# Side-chain recognition between a nanobody and a DUF1292 protein

The starting design was a 112-residue nanobody set against a DUF1292 domain-containing protein. All structures and binding effects described here are model predictions, and experiments might show otherwise.

Target: MDPFNIKTGFGEHEVTLTILPHENGYYKVIYFGGVLGAVRYENDTDLWEVVPPEEVEAGDLPLYQDDLSGDRLKIVLDEETVDEIGEEIEQMINQK

Starting nanobody: EVQLVESGGGLVQAGGSLRLSCVASGIDIGDHQMAWYRQPPGNERDWVATIFGDDPDYADSVKGRFTVSRDNAKNTLYLQMNSLEPEDTATYYCWDFNEPIWGQGTLVTVSS

Predicted starting complex, target first:
Amino acid sequence: MDPFNIKTGFGEHEVTLTILPHENGYYKVIYFGGVLGAVRYENDTDLWEVVPPEEVEAGDLPLYQDDLSGDRLKIVLDEETVDEIGEEIEQMINQK
Amino acid sequence: EVQLVESGGGLVQAGGSLRLSCVASGIDIGDHQMAWYRQPPGNERDWVATIFGDDPDYADSVKGRFTVSRDNAKNTLYLQMNSLEPEDTATYYCWDFNEPIWGQGTLVTVSS
């Protein structure tokens, strides 16, 4: 499955994230060219969850680092954010 | 065999311009999501620019100075770098998100 972009809201702001599907069933979340982390749908809980970093295959892309300018919206993969990302991923998958 | 080969780097004075090329073989880059990254000496690799279809996006530090583009007839991704500064000194790498292999990169040195 090819990479795709999603748009999601954070307060009054909207950001674009790049989603990189992985063959092991999780999705890397890319923000401004860096890896924020990865998310996975868990059948046992019926929830999208953050993949523990030790389970994410070492990729070739750098980890995301905060922008010193401060103009860029700060994104943290908390429970609410992961739920929203998961919903956007499901919409992209189901549109096919 | 898939290969991405960067070229066009060199020594340039501050304020100068360079155009980097990334030639793909073994794949057709078409409308792939492609990116440029750079690694300054002794530092981690930083994102520079991404192009998805015809929609480019840039790191704040290069916005207005750098332009990413592609020529599908030549299967080539470009990075036009204008108004170069010493802080732009780095090895530059291209990246295809569908084919995650790094090449050797091309060195850009900007003298003050």
């Amino acid at each position: 499955m090819d990479p795709f972009n999603i748009k999601t809201g954070f307060g009054e702001h909207e950001v674009t994230l790049t989603i990189l599907p992985h063959e092991n069933g999780y999705y890397k979340v890319i923000y401004f060219g860096g890896v924020l982390g990865a998310v996975r749908y868990e059948n046992d809980t019926d929830l999208w969850e953050v993949v523990p970093p030790e389970e994410v295959e070492a990729g070739d892309l750098p980890l995301y680092q905060d922008d010193l300018s401060g103009d860029r919206l700060k994104i943290v993969l908390d429970e609410e954010t992961v739920d929203e990302i998961g919903e956007e991923i499901e919409q992209m998958i189901n549109q096919k | 065999e898939v290969q991405l080969v960067e070229s066009g780097g060199g020594l340039v004075q501050a304020g100068g311009s360079l155009r980097l090329s990334c030639v793909a073989s073994g794949i057709d880059i078409g409308d792939h999501q492609m990116a440029w990254y750079r690694q300054p000496p002794g530092n981690e690799r930083d994102w520079v620019a991404t192009i998805f279809g015809d929609d480019p996006d840039y790191a704040d530090s290069v916005k207005g100075r750098f332009t990413v583009s592609r020529d599908n007839a030549k299967n080539t991704l470009y990075l036009q770098m204008n108004s170069l500064e010493p802080e732009d000194t780095a090895t530059y790498y291209c990246w295809d998100f569908n084919e995650p292999i790094w090449g050797q990169g091309t060195l850009v040195t900007v003298s003050s």

Residues are numbered sequentially along each chain, not by an antibody scheme.

The nanobody engaged the target with both loops and framework. Its Tyr37 hydrogen-bonded to the backbone of target Gly33 and lay against Gly33, Leu61 and Pro62, while its Trp47 covered target Phe32 and Gly33. Binder Trp95 and Trp102 rested on target Asp60 and Leu61, and binder Phe97 on Pro3 and Leu61. Binder Gln33 hydrogen-bonded to target Thr18. The binder's own Asp60 hydrogen-bonded to target Ser69, close to the like charge of Asp67.

Each round altered the binder and compared the variant with the incumbent, the best design up to that point.

## Round 1: F52L and F97L

Phe52 in CDR2 grazed target Asn5, and Phe97 in CDR3 lay on Pro3 and Leu61. With leucine at both positions, predicted binding was reduced, and no reliable pose emerged. Leucine lacks the broad face of an aromatic ring, which may have mattered at either site.

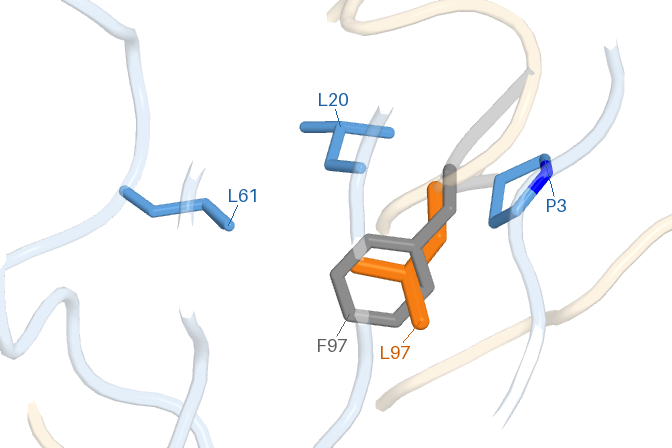
F97L overlaid on the earlier pose near target Pro3, Leu20 and Leu61, with the old side chain gray, the new one orange and target residues blue. Throughout, dashed lines are the polar contacts of just the one model drawn; the description keeps to bonds found in a majority of the models.

## Round 2: Y58W

Tyr58 in CDR2 only brushed target Phe32. Tryptophan was predicted to be neutral, and the incumbent stayed. The larger ring made the same marginal contact, suggesting little surface to gain there. Elsewhere, binder Asp60 formed a salt bridge with target Arg72.

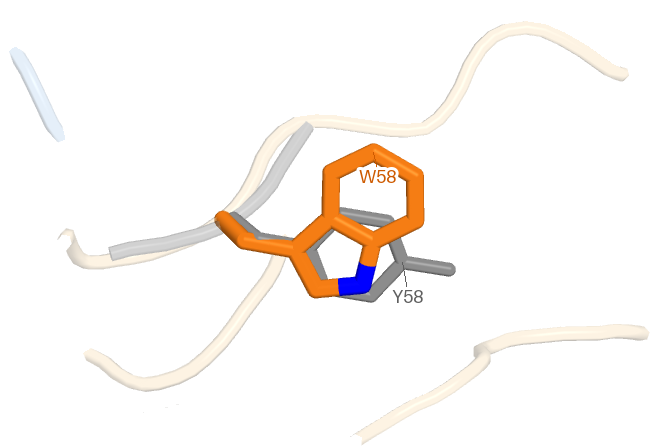
Y58W, with no target residue near enough to draw.

## Round 3: F97S and I101N

These CDR3 substitutions replaced the ring on target Pro3 and Leu61 and an isoleucine with no steady contact. The pair was disfavored by the calculation and could not be placed confidently. A small, polar serine probably left the nonpolar patch uncovered, although Asn101 may have contributed.

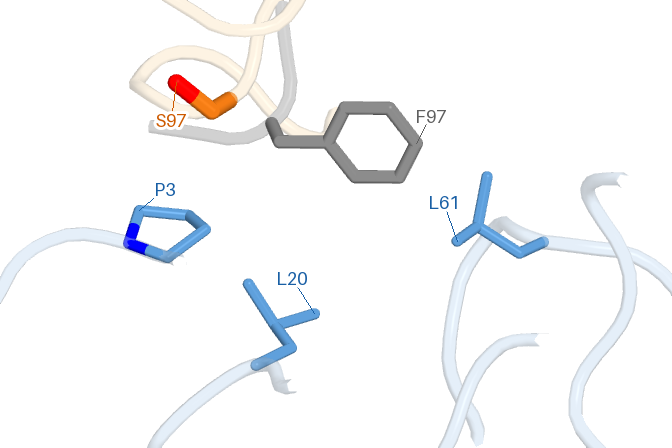
F97S overlaid on the earlier pose near target Pro3, Leu20 and Leu61.

## Round 4: F52L and F97S

Serine again replaced the ring on target Pro3 and Leu61, now with leucine for the Phe52 beside Asn5. The variant underperformed in silico, its pose also uncertain. Loss of Phe97 was the common feature of these poorly placed variants, though none had isolated it.

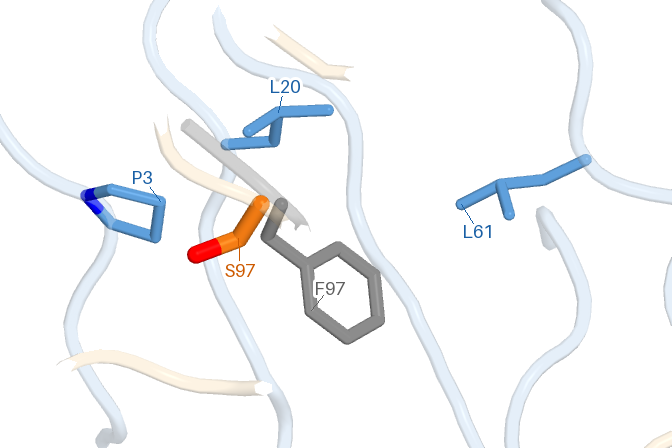
F97S superimposed on the earlier pose, with target Pro3, Leu20 and Leu61.

## Round 5: N98L and I101L

In CDR3, Asn98 skimmed target Asp2 and Pro3, while Ile101 had no consistent partner. Predicted binding was essentially unchanged, and neither substitution was kept. Leu98 packed on Pro3 and Leu101 remained unengaged. Binder Phe52 and Phe97 reached target Thr16 and Ile30, respectively, but the added packing brought no evident benefit.

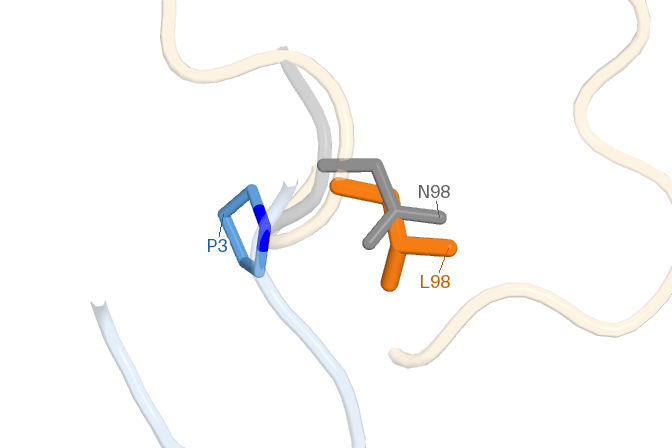
N98L beside target Pro3, with the old binder laid onto the new pose.

## Round 6: F97N and N98D

Phe97 covered target Pro3 and Leu61, and Asn98 lay at the edge of Asp2 and Pro3. Their replacement was predicted to be strongly deleterious, with no dependable pose. Asparagine is a poor match for nonpolar surface, and Asp98 may also have been repelled by target Asp2.

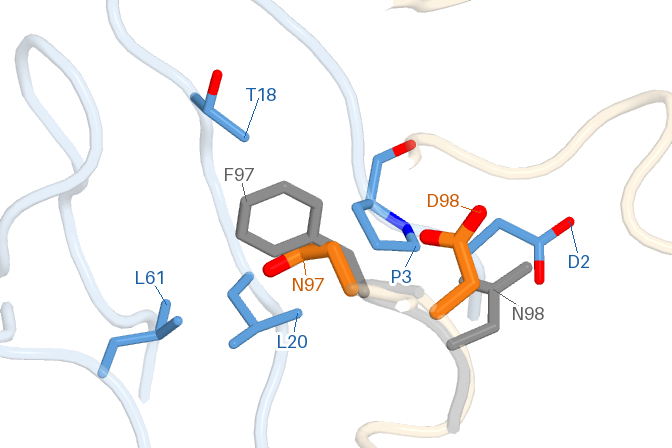
F97N and N98D overlaid on the earlier pose, with target Asp2, Pro3, Thr18, Leu20 and Leu61.

## Round 7: Q33L

Gln33 in CDR1 made a hydrogen bond to target Thr18. With leucine, the modelled interface improved, and the variant became the incumbent. Leu33 packed against target Phe4, binder Asn98 settled onto Pro3, and binder Asp60 paired with Arg72. Burying nonpolar surface was apparently worth more than the hydrogen bond, which water could also supply.

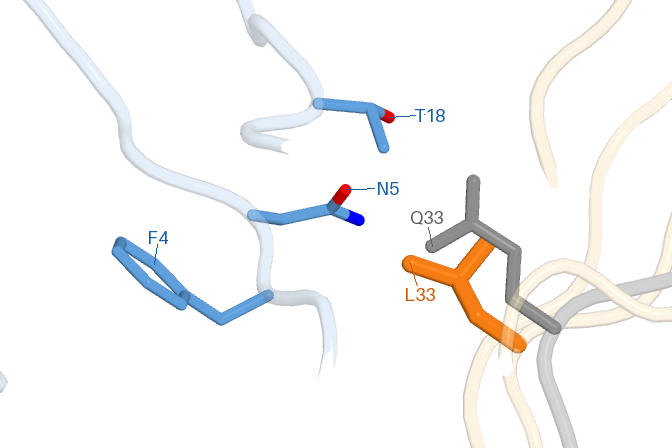
Q33L with target Phe4, Asn5 and Thr18.

## Round 8: D57E and P100E

Asp57 in CDR2 made only glancing contact with target Thr16, as did Pro100 in CDR3 with target Asp60. Predicted binding was greatly improved, and both glutamates were carried forward.

Glu57 formed a salt bridge with target Lys7, and both hydrogen-bonded to and packed on Thr16. Its extra methylene plausibly supplied the reach that aspartate lacked. Glu100 lay against target Leu20, presumably through its aliphatic stem, while the bridge from binder Asp60 to Arg72 disappeared. The gain could not be apportioned between the two substitutions.

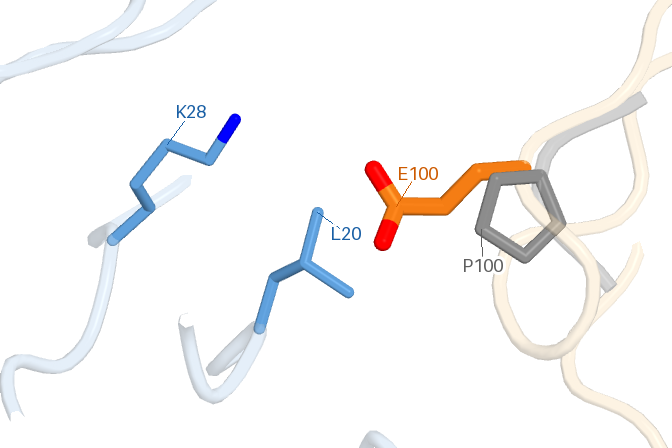
P100E with target Leu20 and Lys28.

## Round 9: A59S and N98Q

Ala59 in CDR2 had no lasting contact, and Asn98 rested on target Pro3. The variant underperformed the incumbent in silico and was dropped. Ser59 brushed target Phe32, and Gln98 packed on both Asp2 and Pro3. These contacts did not explain the decline.

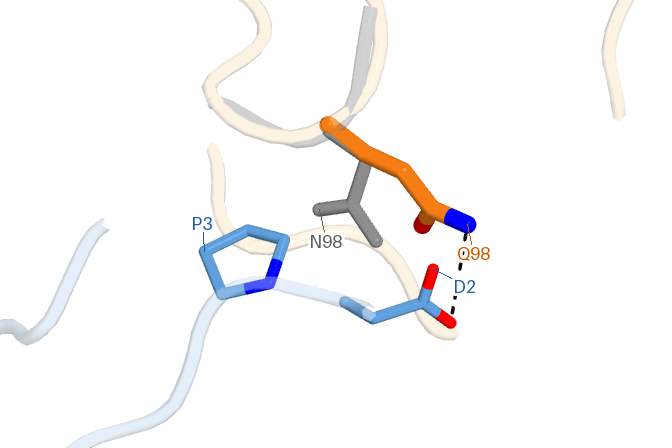
N98Q with target Asp2 and Pro3.

## Round 10: Y58R and F97P

Tyr58 still grazed target Phe32, whereas Phe97 now spanned Pro3, Thr18, Ile30 and Leu61. The calculation disfavored the pair. Arg58 stayed marginal, and Pro97 retained only Pro3. Binder Phe52 gained target Phe4 and Asn5, Trp95 exchanged target Asp60 for Leu20, and Glu100 left Leu20. Proline probably underfilled the site and may have bent the loop, although an effect of the arginine could not be excluded.

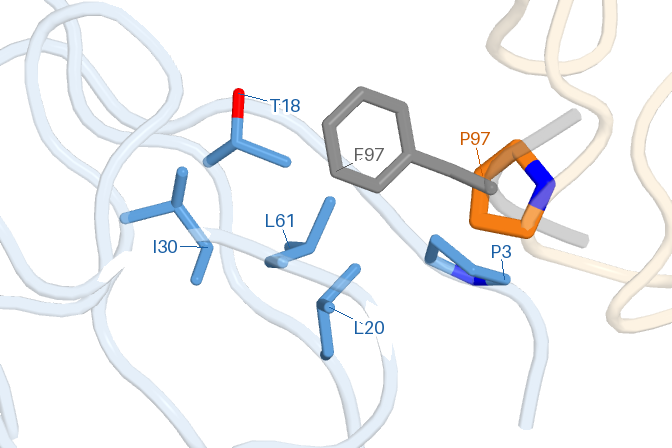
F97P with target Pro3, Thr18, Leu20, Ile30 and Leu61.

## Round 11: L33A

In the incumbent, Leu33 lay against target Pro3, Phe4 and Thr18. Shortening it to alanine sharply reduced predicted binding. Ala33 held no steady contact, binder Phe97 lost Thr18, and Glu100 lost Leu20. New contacts from binder Phe52 to Phe4 and Asn5, and from binder Asp60 to Arg72, did not compensate. The position evidently needed bulk as well as nonpolar character.

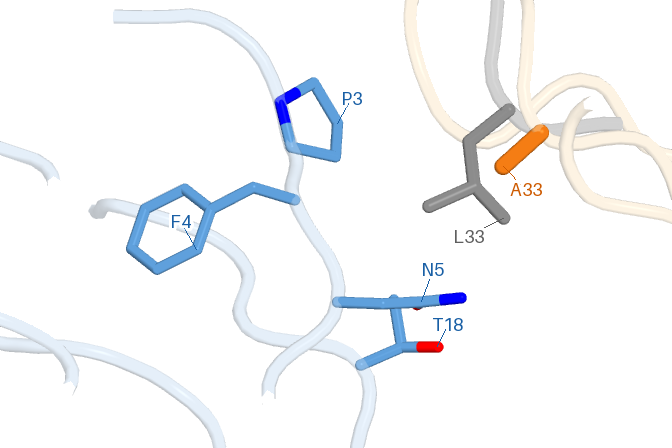
L33A with target Pro3, Phe4, Asn5 and Thr18.

## Round 12: F52L and N98L

Phe52 lightly touched target Asn5, and Asn98 sat on Pro3. The modelled interface deteriorated markedly. Leu52 still brushed Asn5, Leu98 packed on Asp2 and Pro3, and binder Glu100 lost Leu20. Since N98L had been tolerated in round 5, suspicion fell on F52L, perhaps through lost support for neighboring loops. The background had changed, however, so this remained uncertain.

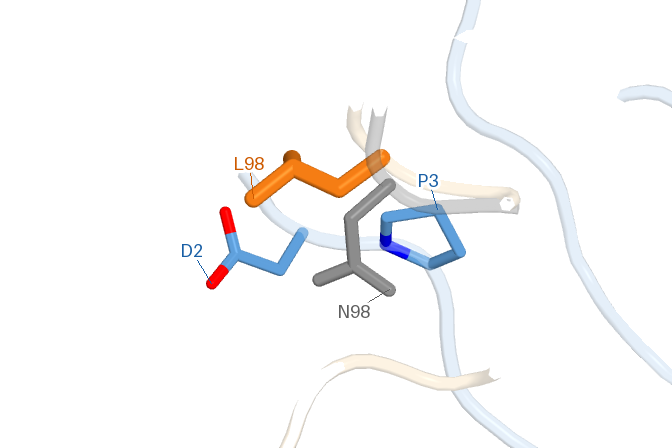
N98L with target Asp2 and Pro3.

## Round 13: L33I and P56I

Leu33 contacted target Pro3, Phe4 and Thr18, while Pro56 in CDR2 had no regular partner. The two isoleucines were predicted to be neutral and were not adopted. Ile33 kept Pro3 and Phe4 but not Thr18, Ile56 made no steady contact, and binder Phe97 lost Pro3. A nonpolar side chain of leucine's size seemed adequate at position 33.

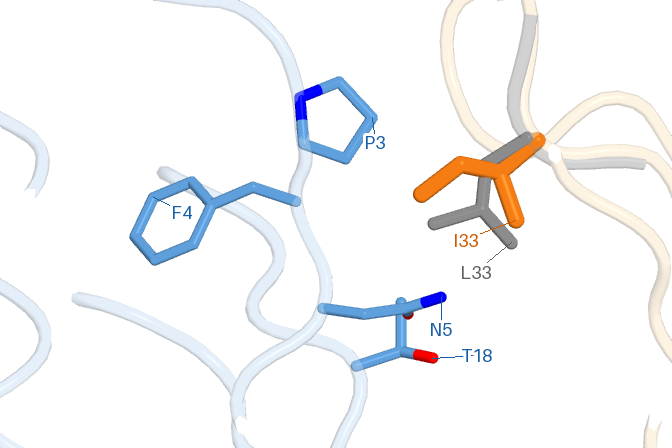
L33I with target Pro3, Phe4, Asn5 and Thr18.

## Round 14: D28T and P56I

Neither Asp28 in CDR1 nor Pro56 consistently touched the target. The variant outperformed the incumbent in silico and replaced it. Thr28 and Ile56 were equally unengaged, so contacts offered no explanation. Altered loop conformation or one less negative charge near an acidic target was a possible cause.

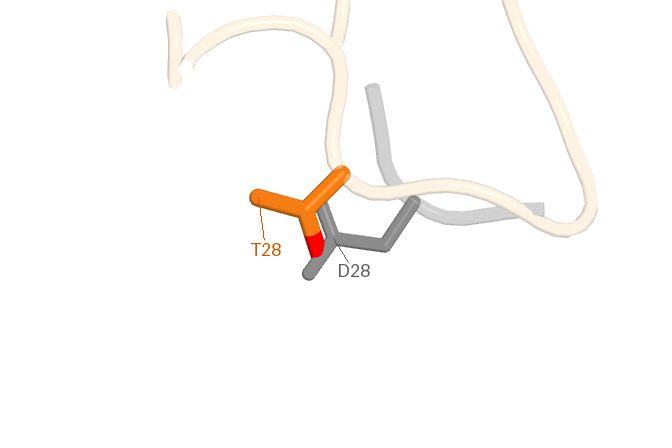
D28T, with no target residue close enough to be shown.

## Round 15: L33Q and E100P

These substitutions restored the starting residues where Leu33 met target Pro3, Phe4 and Thr18 and Glu100 met Leu20. The calculation strongly disfavored the reversal, and it was discarded. Gln33 hydrogen-bonded to Asn5 and Thr18, Pro100 merely grazed target Asp60, and binder Phe97 lost Pro3 and Thr18. As in round 7, hydrogen bonds seemed a poor exchange for packing, though the proline may have shared responsibility.

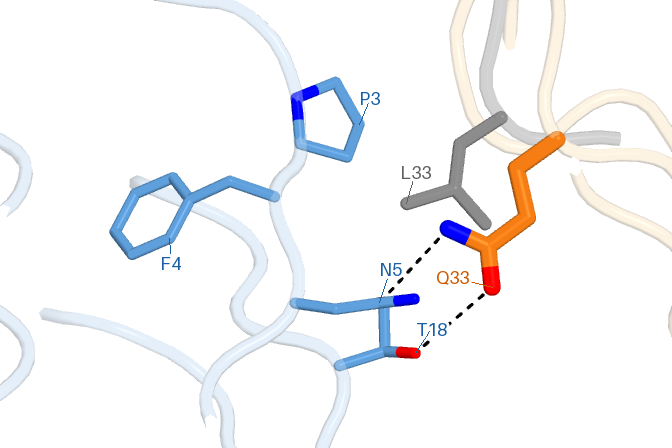
L33Q with target Pro3, Phe4, Asn5 and Thr18.

## Round 16: F97W

Phe97 fitted among target Pro3, Thr18, Ile30 and Leu61. Tryptophan was predicted to be highly deleterious, and the incumbent stood. Trp97 kept all those partners and added Leu20, but binder Leu33 lost Thr18 and Trp95 lost target Asp60. The larger ring probably crowded its neighbors. Taken with the smaller replacements, this suggested a site closely matched to phenylalanine.

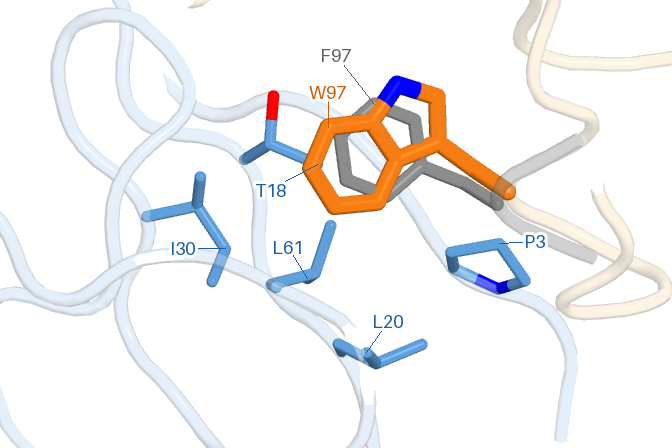
F97W with target Pro3, Thr18, Leu20, Ile30 and Leu61.

## The final design and the target's preferences

The best design came from round 14 and carried D28T, Q33L, P56I, D57E and P100E. Its predicted binding was far better than that of the start, and its interface was modelled with confidence.

Final nanobody: EVQLVESGGGLVQAGGSLRLSCVASGITIGDHLMAWYRQPPGNERDWVATIFGDDIEYADSVKGRFTVSRDNAKNTLYLQMNSLEPEDTATYYCWDFNEEIWGQGTLVTVSS

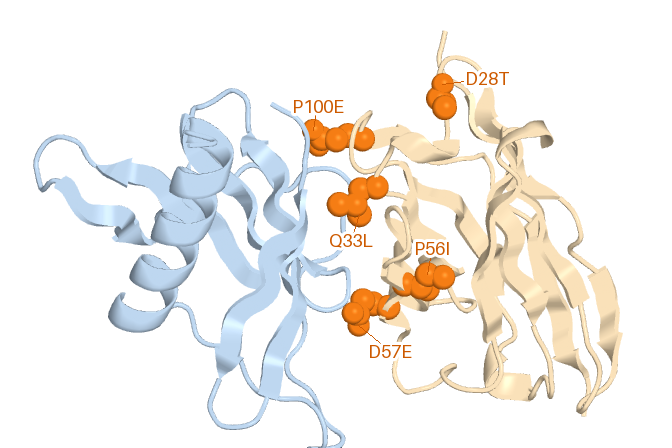
The final complex, with the target pale blue, the binder pale orange and side chains that differ from the start as orange spheres.

The predictions favored closely fitted nonpolar packing. Binder position 97 was best served by phenylalanine against target Pro3, Thr18, Ile30 and Leu61, and position 33 by leucine, or apparently isoleucine, against Pro3 and Phe4. Two glutamates were favored together: binder Glu57 reaching target Lys7 and Thr16, and Glu100 lying on Leu20. Binder Tyr37, Trp47, Trp95 and Trp102 provided aromatic cover for target Phe32, Gly33 and Asp60 to Pro62, although they were never varied.

The calculations argued against smaller, polar or larger side chains at binder position 97, and against alanine or glutamine at 33. More tentatively, they supported keeping binder Phe52 and Asn98. Extra contacts alone were no guide to predicted binding, especially when neighboring residues lost their own packing.